The target is a DUF6678 family protein from Sphingomonadaceae, possibly just one domain of it.

Target sequence: MVDLNNELEKARRAVRRDYAGSLMSSTKWRETLTILGAMEPTIRRVAVKFVDANAPQQMQLPWLSTPHDFADSLEVGPFPLLSIEWMEIPSLVRFPRPNNVPAEDYIQDVTAIRAALERLGKKLPLENTPTGLKIMGHIAAYNQPTDN

Starting antibody Fv, with the heavy (HC) and light (LC) chains each numbered sequentially: VH: EVQLQQSGPELVQPGASVKISCKTSGYTFTDNSMHWVKQSHGKSLEWIGGISPRSGRTSYKQSFKDKATLTVDKSSSTAYMELNSLTSEDSAVYYCATRNGEYWGQGTLVTVSA VL: DILLTQSPAILSVSPGERVSFSCRASQSIYSYLHWFQQRINGSPRLLIEYATKLASGIPSRFSGSGSGTDFTLTINSVESEDIADYYCQQGYSFPFTFGSGTKLEIK

Modelled complex:
């Protein structure tokens, strides 16, 4: 059963237990999601890695809602902003089409998106990847991304 | 105790519309997502779509985009699904379910007959 | 759409036997797979979420394993109350999809 107070406390414990530091505050996430939600063309898909998950989930762009420290979504319902380990905006999204028509490709202009985020005037933890633009919420304590 | 109580069975004629309710209790309605699932008799389950109770935002499987309309009433903690332009292909049991299918309604049988 | 293939369509076992249900995804869904039980005239009931996590109130004789594309639900010692249809569902990306189910029969 989802209980938002319980979900927030679970996320706090996971962050304290498994991560070396936070790169994004709730304020920064809220400003970021505001900019992303206003982008034209619309951002249709992101990947979100949650702090308690073993892998990222594909989802539609979350949006700001209440309570203040939460975003809302269709795939998982509301979740604490603190629970976002990272979000990646893929440069290419493939949508299936009916009647055996090949999937439709949707381009998400990550260069324009990065520029829009940088106009916020805050230092955001952005990373270009081969597949898109990544926004880092936390730094992993036990499995640093570049250990090799 | 969490409960999802759906409205009763519907016997309707082709071309009609039906609106199924899913009244929730035992949890905070706006703390979860709500999903609807179709099960034709003796067949597998098919996800229809989902709705955010907080915002009313929806997403639908493409095949249901013009068939189903999902809404919520936050004041009564109730989710709704309206099915329009009914045909015999729409005869099925319809379920509401929370995130990950943790809780399910009892199902609503819709029978479309002349 | 991500296709989930369940096999076999019917499993027939004796009480007390160990039984395993197979679900295969057409692409990686990582651990975003859920298992459901549906008894005759009943609603689906969550057994396992996220491939391996036993849902609240589910007996410990049920377990789940796998990741990526290959997933297994196991009942260590089948009981008569386990007669049901079993479905897998991917929760990785919309549209969510279900397998066609496996019917468990008791000999």
């Amino acid at each position: 059963m989802v209980d938002l107070n319980n979900e927030l406390e679970k996320a706090r414990r996971a962050v304290r237990r498994d991560y070396a530091g936070s790169l994004m505050s709730s304020t920064k996430w809220r400003e970021t999601l505001t900019i992303l939600g206003a982008m034209e063309p619309t951002i249709r898909r992101v990947a979100v890695k949650f702090v308690d998950a073993n892998a990222p989930q594909q989802m539609q762009l979350p949006w700001l809602s209440t309570p203040h420290d939460f975003a809302d979504s269709l795939e998982v319902g509301p979740f604490p902003l603190l629970s976002i380990e990272w979000m990646e905006i893929p440069s290419l999204v493939r949508f299936p089409r009916p009647n055996n028509v090949p999937a439709e490709d949707y381009i998400q202009d990550v260069t324009a998106i990065r520029a829009a985020l940088e106009r916020l005037g805050k230092k955001l933890p952005l990373e270009n990847t081969p597949t898109g633009l990544k926004i880092m919420g936390h730094i992993a304590a036990y499995n640093q991304p570049t250990d090799n | 105790e969490v409960q999802l109580q759906q409205s009763g069975p519907e016997l309707v004629q082709p071309g009609a519309s039906v609106k199924i309710s899913c009244k929730t209790s035992g949890y905070t309605f706006t703390d979860n997502s709500m999903h609807w699932v179709k099960q034709s008799h003796g067949k597998s389950l098919e996800w229809i779509g989902g709705i955010s109770p907080r915002s009313g935002r929806t997403s639908y499987k493409q095949s249901f985009k013009d068939k189903a309309t999902l809404t919520v009433d936050k004041s009564s903690s109730t989710a709704y699904m309206e099915l329009n332009s009914l045909t015999s292909e729409d005869s099925a049991v319809y379920y509401c379910a929370t995130r990950n299918g943790e809780y399910w309604g009892q199902g609503t049988l819709v029978t479309v007959s002349a | 759409d991500i296709l989930l293939t369940q096999s076999p369509a019917i499993l027939s076992v004796s009480p007390g036997e160990r039984v395993s249900f197979s679900c295969r995804a057409s692409q990686s869904i990582y651990s975003y797979l859920h298992w459901f039980q549906q008894r005759i005239n009943g609603s689906p009931r969550l057994l396992i979420e996220y491939a391996t996590k036993l849902a609240s109130g589910i007996p410990s004789r049920f377990s789940g394993s796998g990741s990526g594309t290959d997933f297994t639900l196991t009942i260590n010692s089948v009981e008569s109350e386990d007669i049901a249809d079993y479905y897998c569902q991917q929760g990785y990306s919309f549209p969510f999809t279900f397998g066609s189910g496996t019917k468990l029969e008791i000999k």

Nothing here is measured in an experiment; the structures and binding effects are all computational predictions.

The first step, HC R54Y in CDR-H2, likely disfavors complex formation by a wide margin. The arginine hydrogen-bonds to both the backbone and side chain of target T66, while the tyrosine variant cannot be placed reliably. A rigid ring probably cannot reproduce the reach and hydrogen bonding of arginine, so the starting design stays.

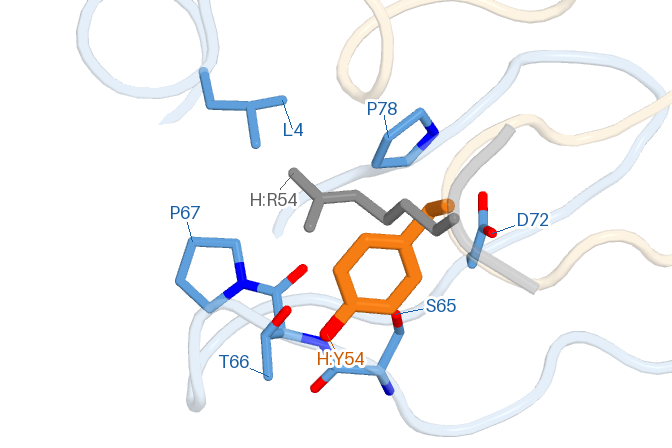
HC R54Y laid onto the earlier pose near target S65, T66 and P67, with the old side chain gray, the new one orange and target residues blue. These views use one predicted model apiece and draw its polar contacts as dashes; the text follows the consensus of the predictions, so the two can differ.

From what the model says, LC F94M in CDR-L3 likely enhances binding. Methionine rests against target L74 and E75 as phenylalanine does, and its backbone gains a hydrogen bond to target R45, though HC S55 loses touch with target W63. A flexible side chain may let the loop settle more comfortably. This becomes the best design so far.

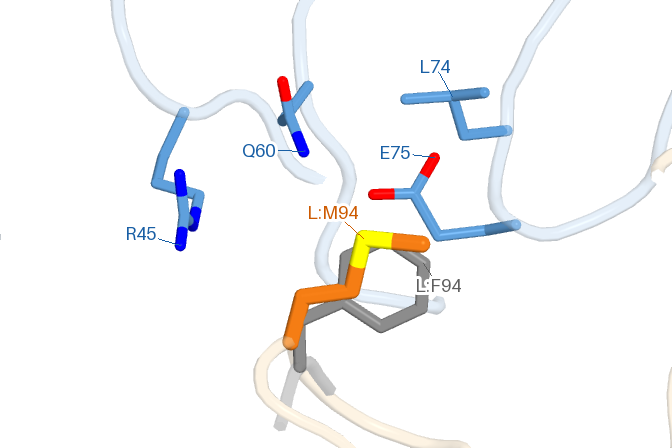
LC F94M with target R45, L74 and E75.

All told, the HC R99F variant is predicted to bind the target much more weakly. This CDR-H3 arginine lies against target E75 and V76 and hydrogen-bonds to the V76 backbone. No dependable pose emerges with phenylalanine. The ring cannot donate that bond and removes a positive charge beside a glutamate, either of which could explain the loss.

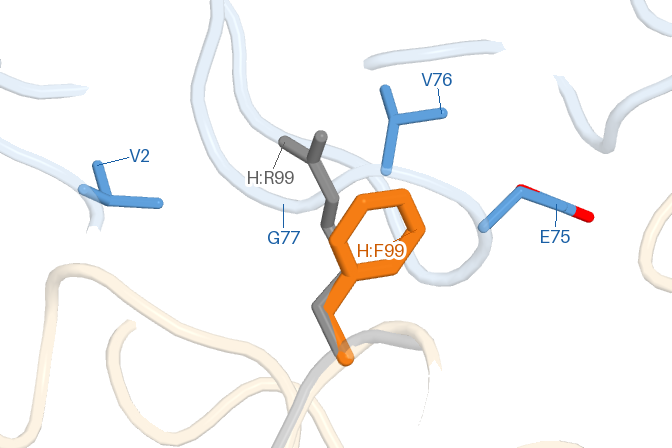
HC R99F with target E75, V76 and G77.

Due to LC Y30I in CDR-L1, the modelled interaction is severely undermined. The tyrosine sits against target A55, and with isoleucine the binding geometry becomes uncertain. That modest contact hardly explains so large an effect, though a flat ring may cover the site, or support its own loop, better than a branched side chain.

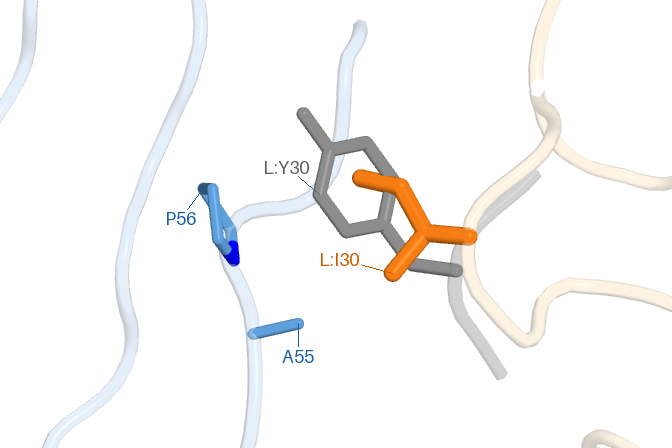
LC Y30I with target A55 and P56.

HC S52Y in CDR-H2 is expected to lower affinity for the target sharply. Serine tucks against target W63 and hydrogen-bonds to target D72, whereas the tyrosine variant has no convincing pose. Both residues carry a hydroxyl, but tyrosine holds it much farther out, on a ring that probably does not fit.

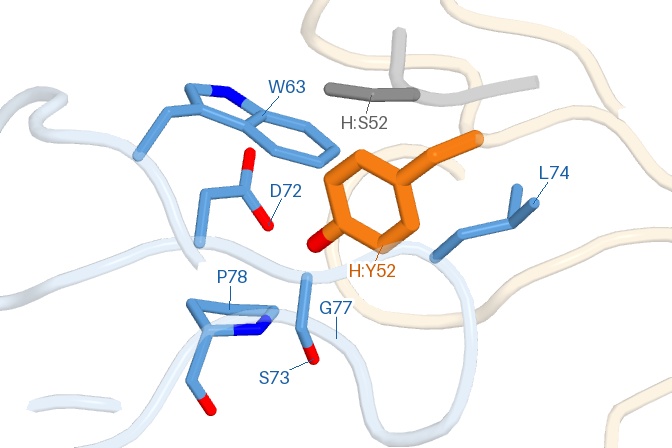
HC S52Y with target W63, D72 and L74.

Set against the best design so far, the HC D31K variant has far inferior predicted binding. The CDR-H1 aspartate rests on target L4, while lysine only grazes target D3 and P78. HC R54 gains a hydrogen bond to target S65, but HC V2 and Y27 leave target M1, and HC H35 loses its bond to the target L74 backbone. A positive charge near D3 looks attractive, yet the longer side chain seems to unsettle the fit around the target's N-terminus.

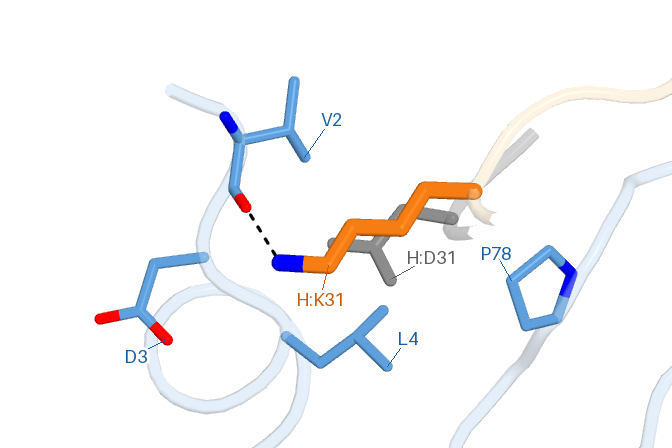
HC D31K with target D3, L4 and P78.

Together, LC Y30N and LC G91L likely disfavor complex formation strongly. Beforehand, Y30 touches target A55 and the backbone of G91, in CDR-L3, hydrogen-bonds to target Q57; afterward, the model cannot settle on a complex. Losing the ring is a plausible cause given LC Y30I, but this step cannot separate the mutations.

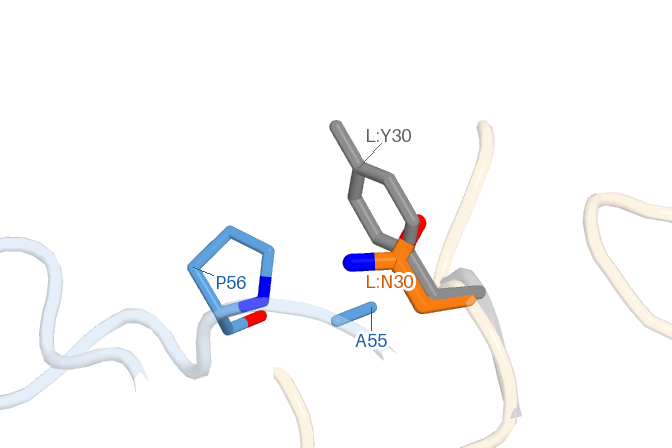
LC Y30N laid onto the earlier pose beside target A55 and P56.

From what the model says, pairing HC D31N with HC S33R in CDR-H1 likely diminishes binding greatly. D31 lies on target L4, and S33 nestles against target L74 and hydrogen-bonds to its backbone. The variant yields no trustworthy pose. Arginine may be too large for the serine's space, although the asparagine could contribute too.

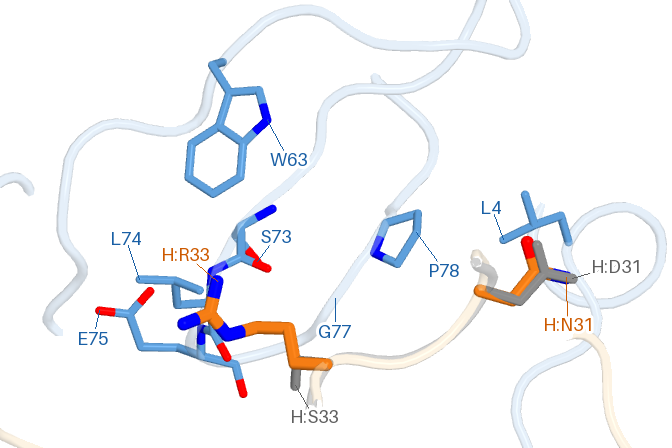
HC S33R and D31N laid onto the earlier pose near target L4, L74 and G77.

All told, the LC S31D variant is predicted to bind the target more strongly. This CDR-L1 serine makes no consistent contact, but aspartate hydrogen-bonds to target N54, plausibly because its carboxylate reaches farther and readily accepts a bond from an amide. LC Y92 also regains a backbone-to-backbone bond with target Q58, while HC S33 and H35 give up some contact with target L74. The mutation is carried forward alongside LC F94M.

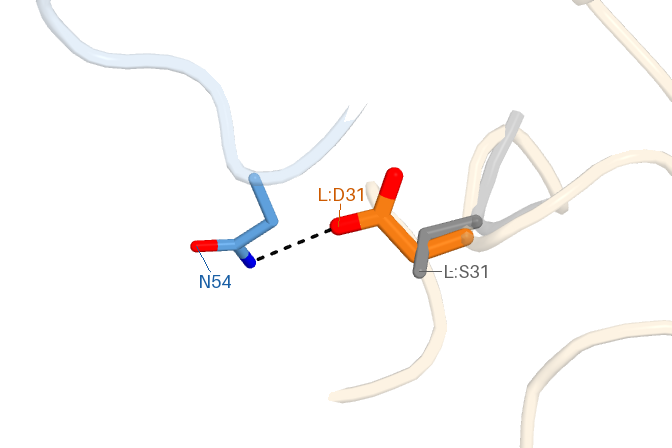
LC S31D with target N54.

Due to HC S33I and HC R99F combined, the computed interaction is badly undermined. Isoleucine trades the serine's bond to the target L74 backbone for packing against L74 and G77. Phenylalanine lies on target E75 and V76 but lacks the arginine's bond to the V76 backbone. HC V2 also leaves target M1, and LC Y92 leaves target Q57. Since R99F fares poorly alone, this says little about isoleucine at HC 33.

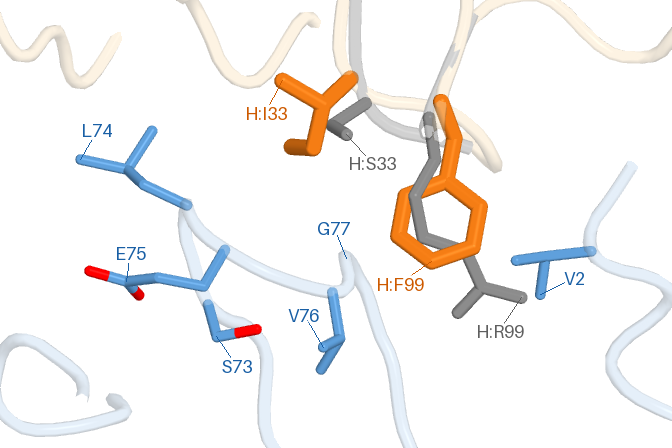
HC R99F and S33I with target L74, E75, V76 and G77.

HC D31E with LC Y32I is expected to lower affinity substantially. Glutamate keeps the contact with target L4, adds one with D3 and hydrogen-bonds to the L4 backbone. In CDR-L1, the tyrosine spans target A55, P56 and Q57 and bonds to the A55 backbone, but isoleucine reaches only Q57. LC Y30 picks up P56, while LC Y92 loses its backbone bond to target Q58 and LC S93 stops packing there. The contacts point to the missing tyrosine, though neither mutation is tested alone.

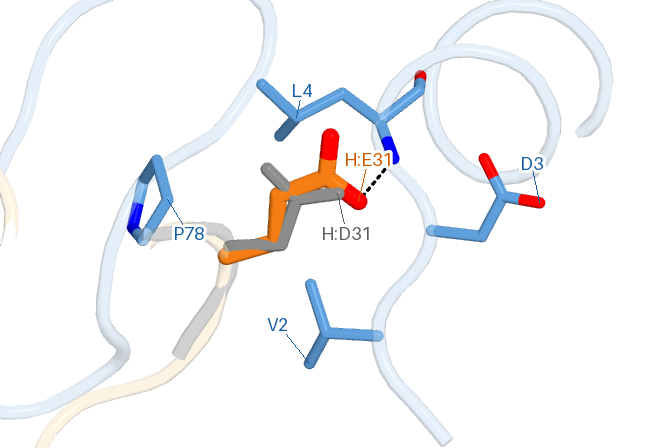
HC D31E with target D3, L4 and P78.

Compared with the best design so far, the variant carrying HC R57W and LC G91L shows inferior predicted binding. In CDR-H2, tryptophan keeps the arginine's contact with target W63 and adds target L74, but nearby HC S59 loses its hydrogen bond to target Q60. Leucine preserves the glycine's backbone bond to target Q57, so that bond does not require glycine. The added bulk may cost more than it brings, though which mutation is responsible is unclear.

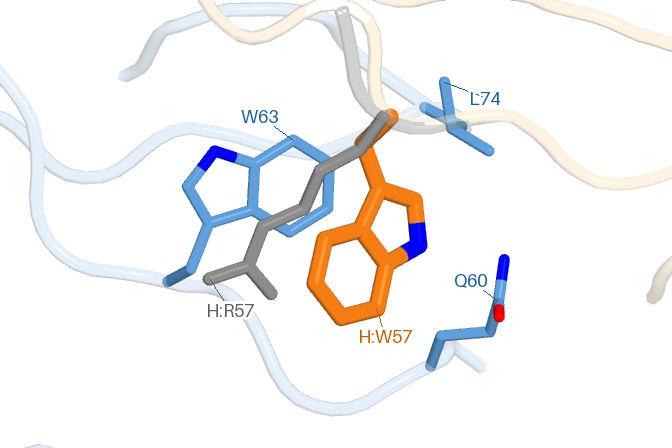
HC R57W with target Q60, W63 and L74.

HC G50V in CDR-H2 likely disfavors complex formation heavily. Glycine only brushes target L74, which might suggest a gap to fill, but the valine variant cannot be positioned with confidence. The absence of a side chain may be what leaves room for L74 or lets the binder keep its local shape.

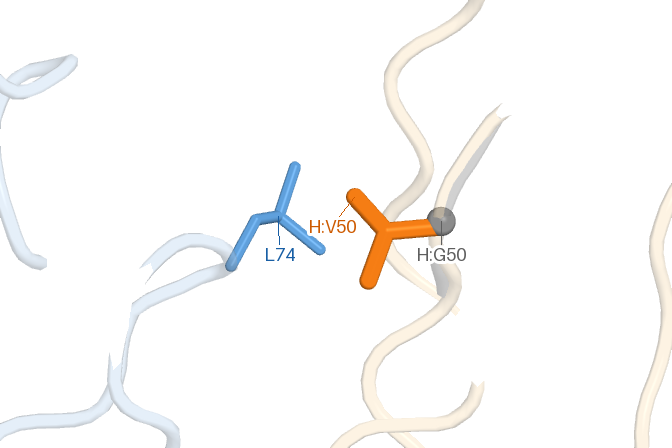
HC G50V laid onto the earlier pose beside target L74.

From what the model says, HC S52M likely diminishes binding a great deal. Methionine touches target W63, D72, L74, G77 and P78, but cannot make the serine's hydrogen bond to D72. HC S33 also loses its bond to the target L74 backbone, and HC R54 its bond to the target T66 side chain. As with tyrosine, extra size appears to disturb a closely fitted site.

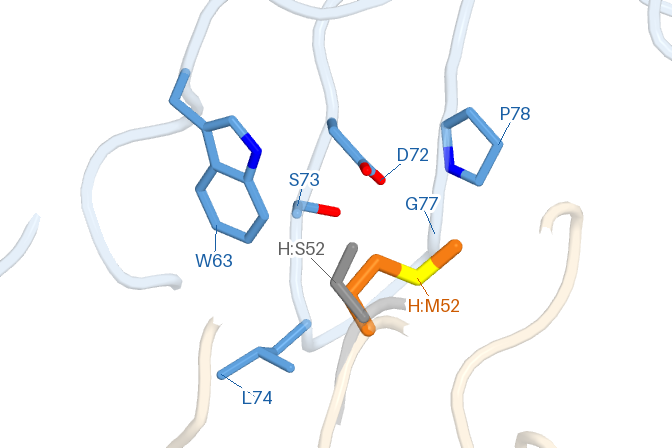
HC S52M with target W63, D72, L74, G77 and P78.

All told, the variant with HC S33V and LC M94L is predicted to bind more strongly. Valine exchanges the serine's bond to the target L74 backbone for packing on L74 and G77. Leucine keeps the methionine's contact with target E75, drops L74 and shows the backbone bond to target R45, which comes and goes with methionine. HC R54 now packs on target T66, and HC D31 bonds to the target L4 backbone despite nearing the like charge of D3. A compact hydrophobe may suit HC 33, but the credit belongs to the pair, and both are kept.

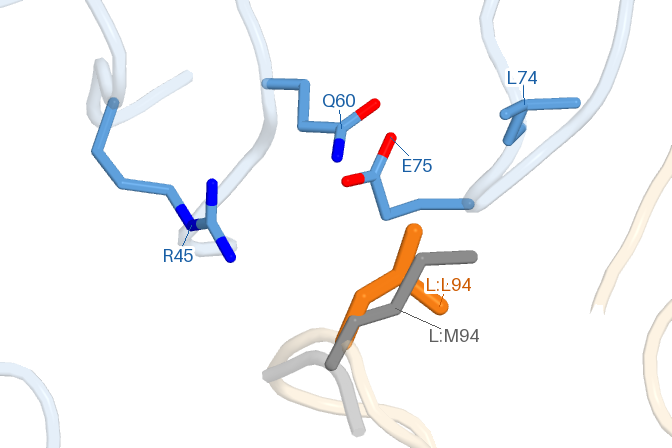
LC M94L with target R45, L74 and E75.

Due to HC D31K and the reversion HC V33S, the modelled interaction is undermined. Lysine stays on target L4 and forms a salt bridge with target E7, but lacks the aspartate's bond to the L4 backbone. Serine recovers its bond to the target L74 backbone and gives up G77. Despite new contacts from HC R54, LC Y30 and LC Y32, R54 loses its bond to the target T66 side chain, and HC V2 and Y27 again leave target M1. The salt bridge apparently cannot offset the combined losses.

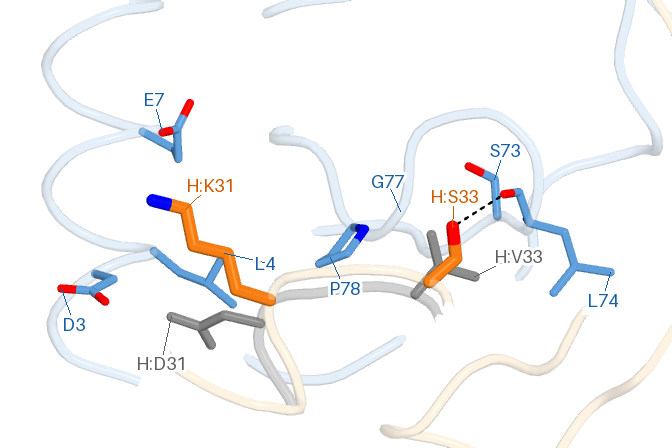
HC D31K and V33S with target L4, E7, L74 and G77.

HC D31T together with HC S52H is expected to lower affinity considerably. Threonine only skims target L4 and P78, without the aspartate's bond to the L4 backbone. Histidine keeps the serine's contact with target W63 and its bond to D72. LC Y92 gains a backbone bond to target Q57, but HC V2, V33 and R54 lose packing on target M1, G77 and T66, respectively. Either mutation could be responsible, and keeping the D72 bond is not enough to rescue the pair.

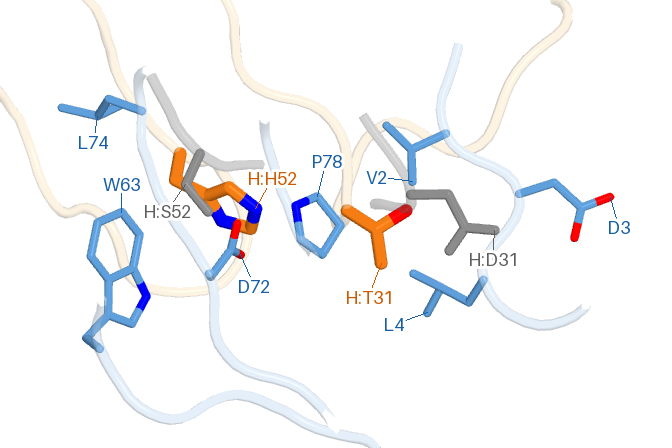
HC S52H and D31T with target L4, W63, D72 and P78.

The best design overall carries HC S33V, LC S31D and LC F94L. It has a confidently modelled interface and is predicted to bind far better than the starting design.

Final sequences: VH: EVQLQQSGPELVQPGASVKISCKTSGYTFTDNVMHWVKQSHGKSLEWIGGISPRSGRTSYKQSFKDKATLTVDKSSSTAYMELNSLTSEDSAVYYCATRNGEYWGQGTLVTVSA VL: DILLTQSPAILSVSPGERVSFSCRASQSIYDYLHWFQQRINGSPRLLIEYATKLASGIPSRFSGSGSGTDFTLTINSVESEDIADYYCQQGYSLPFTFGSGTKLEIK

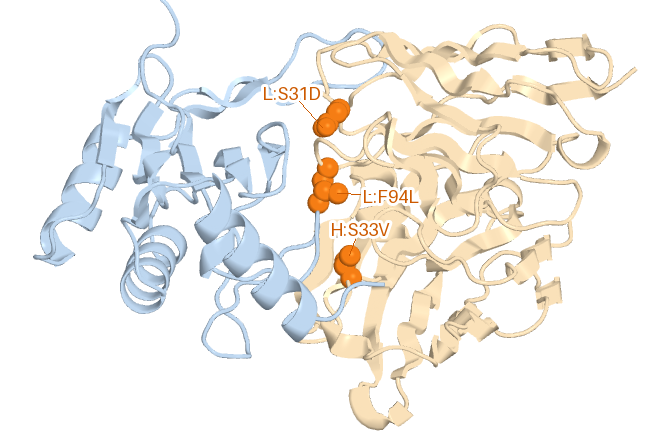
The whole final complex, with the target pale blue, the binder pale orange and side chains that differ from the start as orange spheres.

Around the target loop from D72 to P78, the predictions favor compact side chains: glycine at HC 50, serine at HC 52 to bond with D72, and valine at HC 33 against L74 and G77. That valine is supported only together with leucine at LC 94, where aliphatic residues do better than phenylalanine beside target E75. They also favor arginines at HC 54 and HC 99, which hydrogen-bond to target T66 and the V76 backbone.

Along target N54 to Q58, the preference is for tyrosine at LC 30, aspartate at LC 31 and probably tyrosine at LC 32, with LC G91 and Y92 supplying backbone bonds. At the other end, HC V2, Y27, E102 and Y103 gather around target M1, and aspartate remains the favored residue at HC 31 despite the nearby target D3.

The predictions argue against adding bulk at HC 50 or 52, swapping the hydrogen-bonding arginines for aromatic rings, removing the CDR-L1 tyrosines, or reversing the charge at HC 31. The favored changes are modest ones that refine the packing or give an unengaged position a polar partner.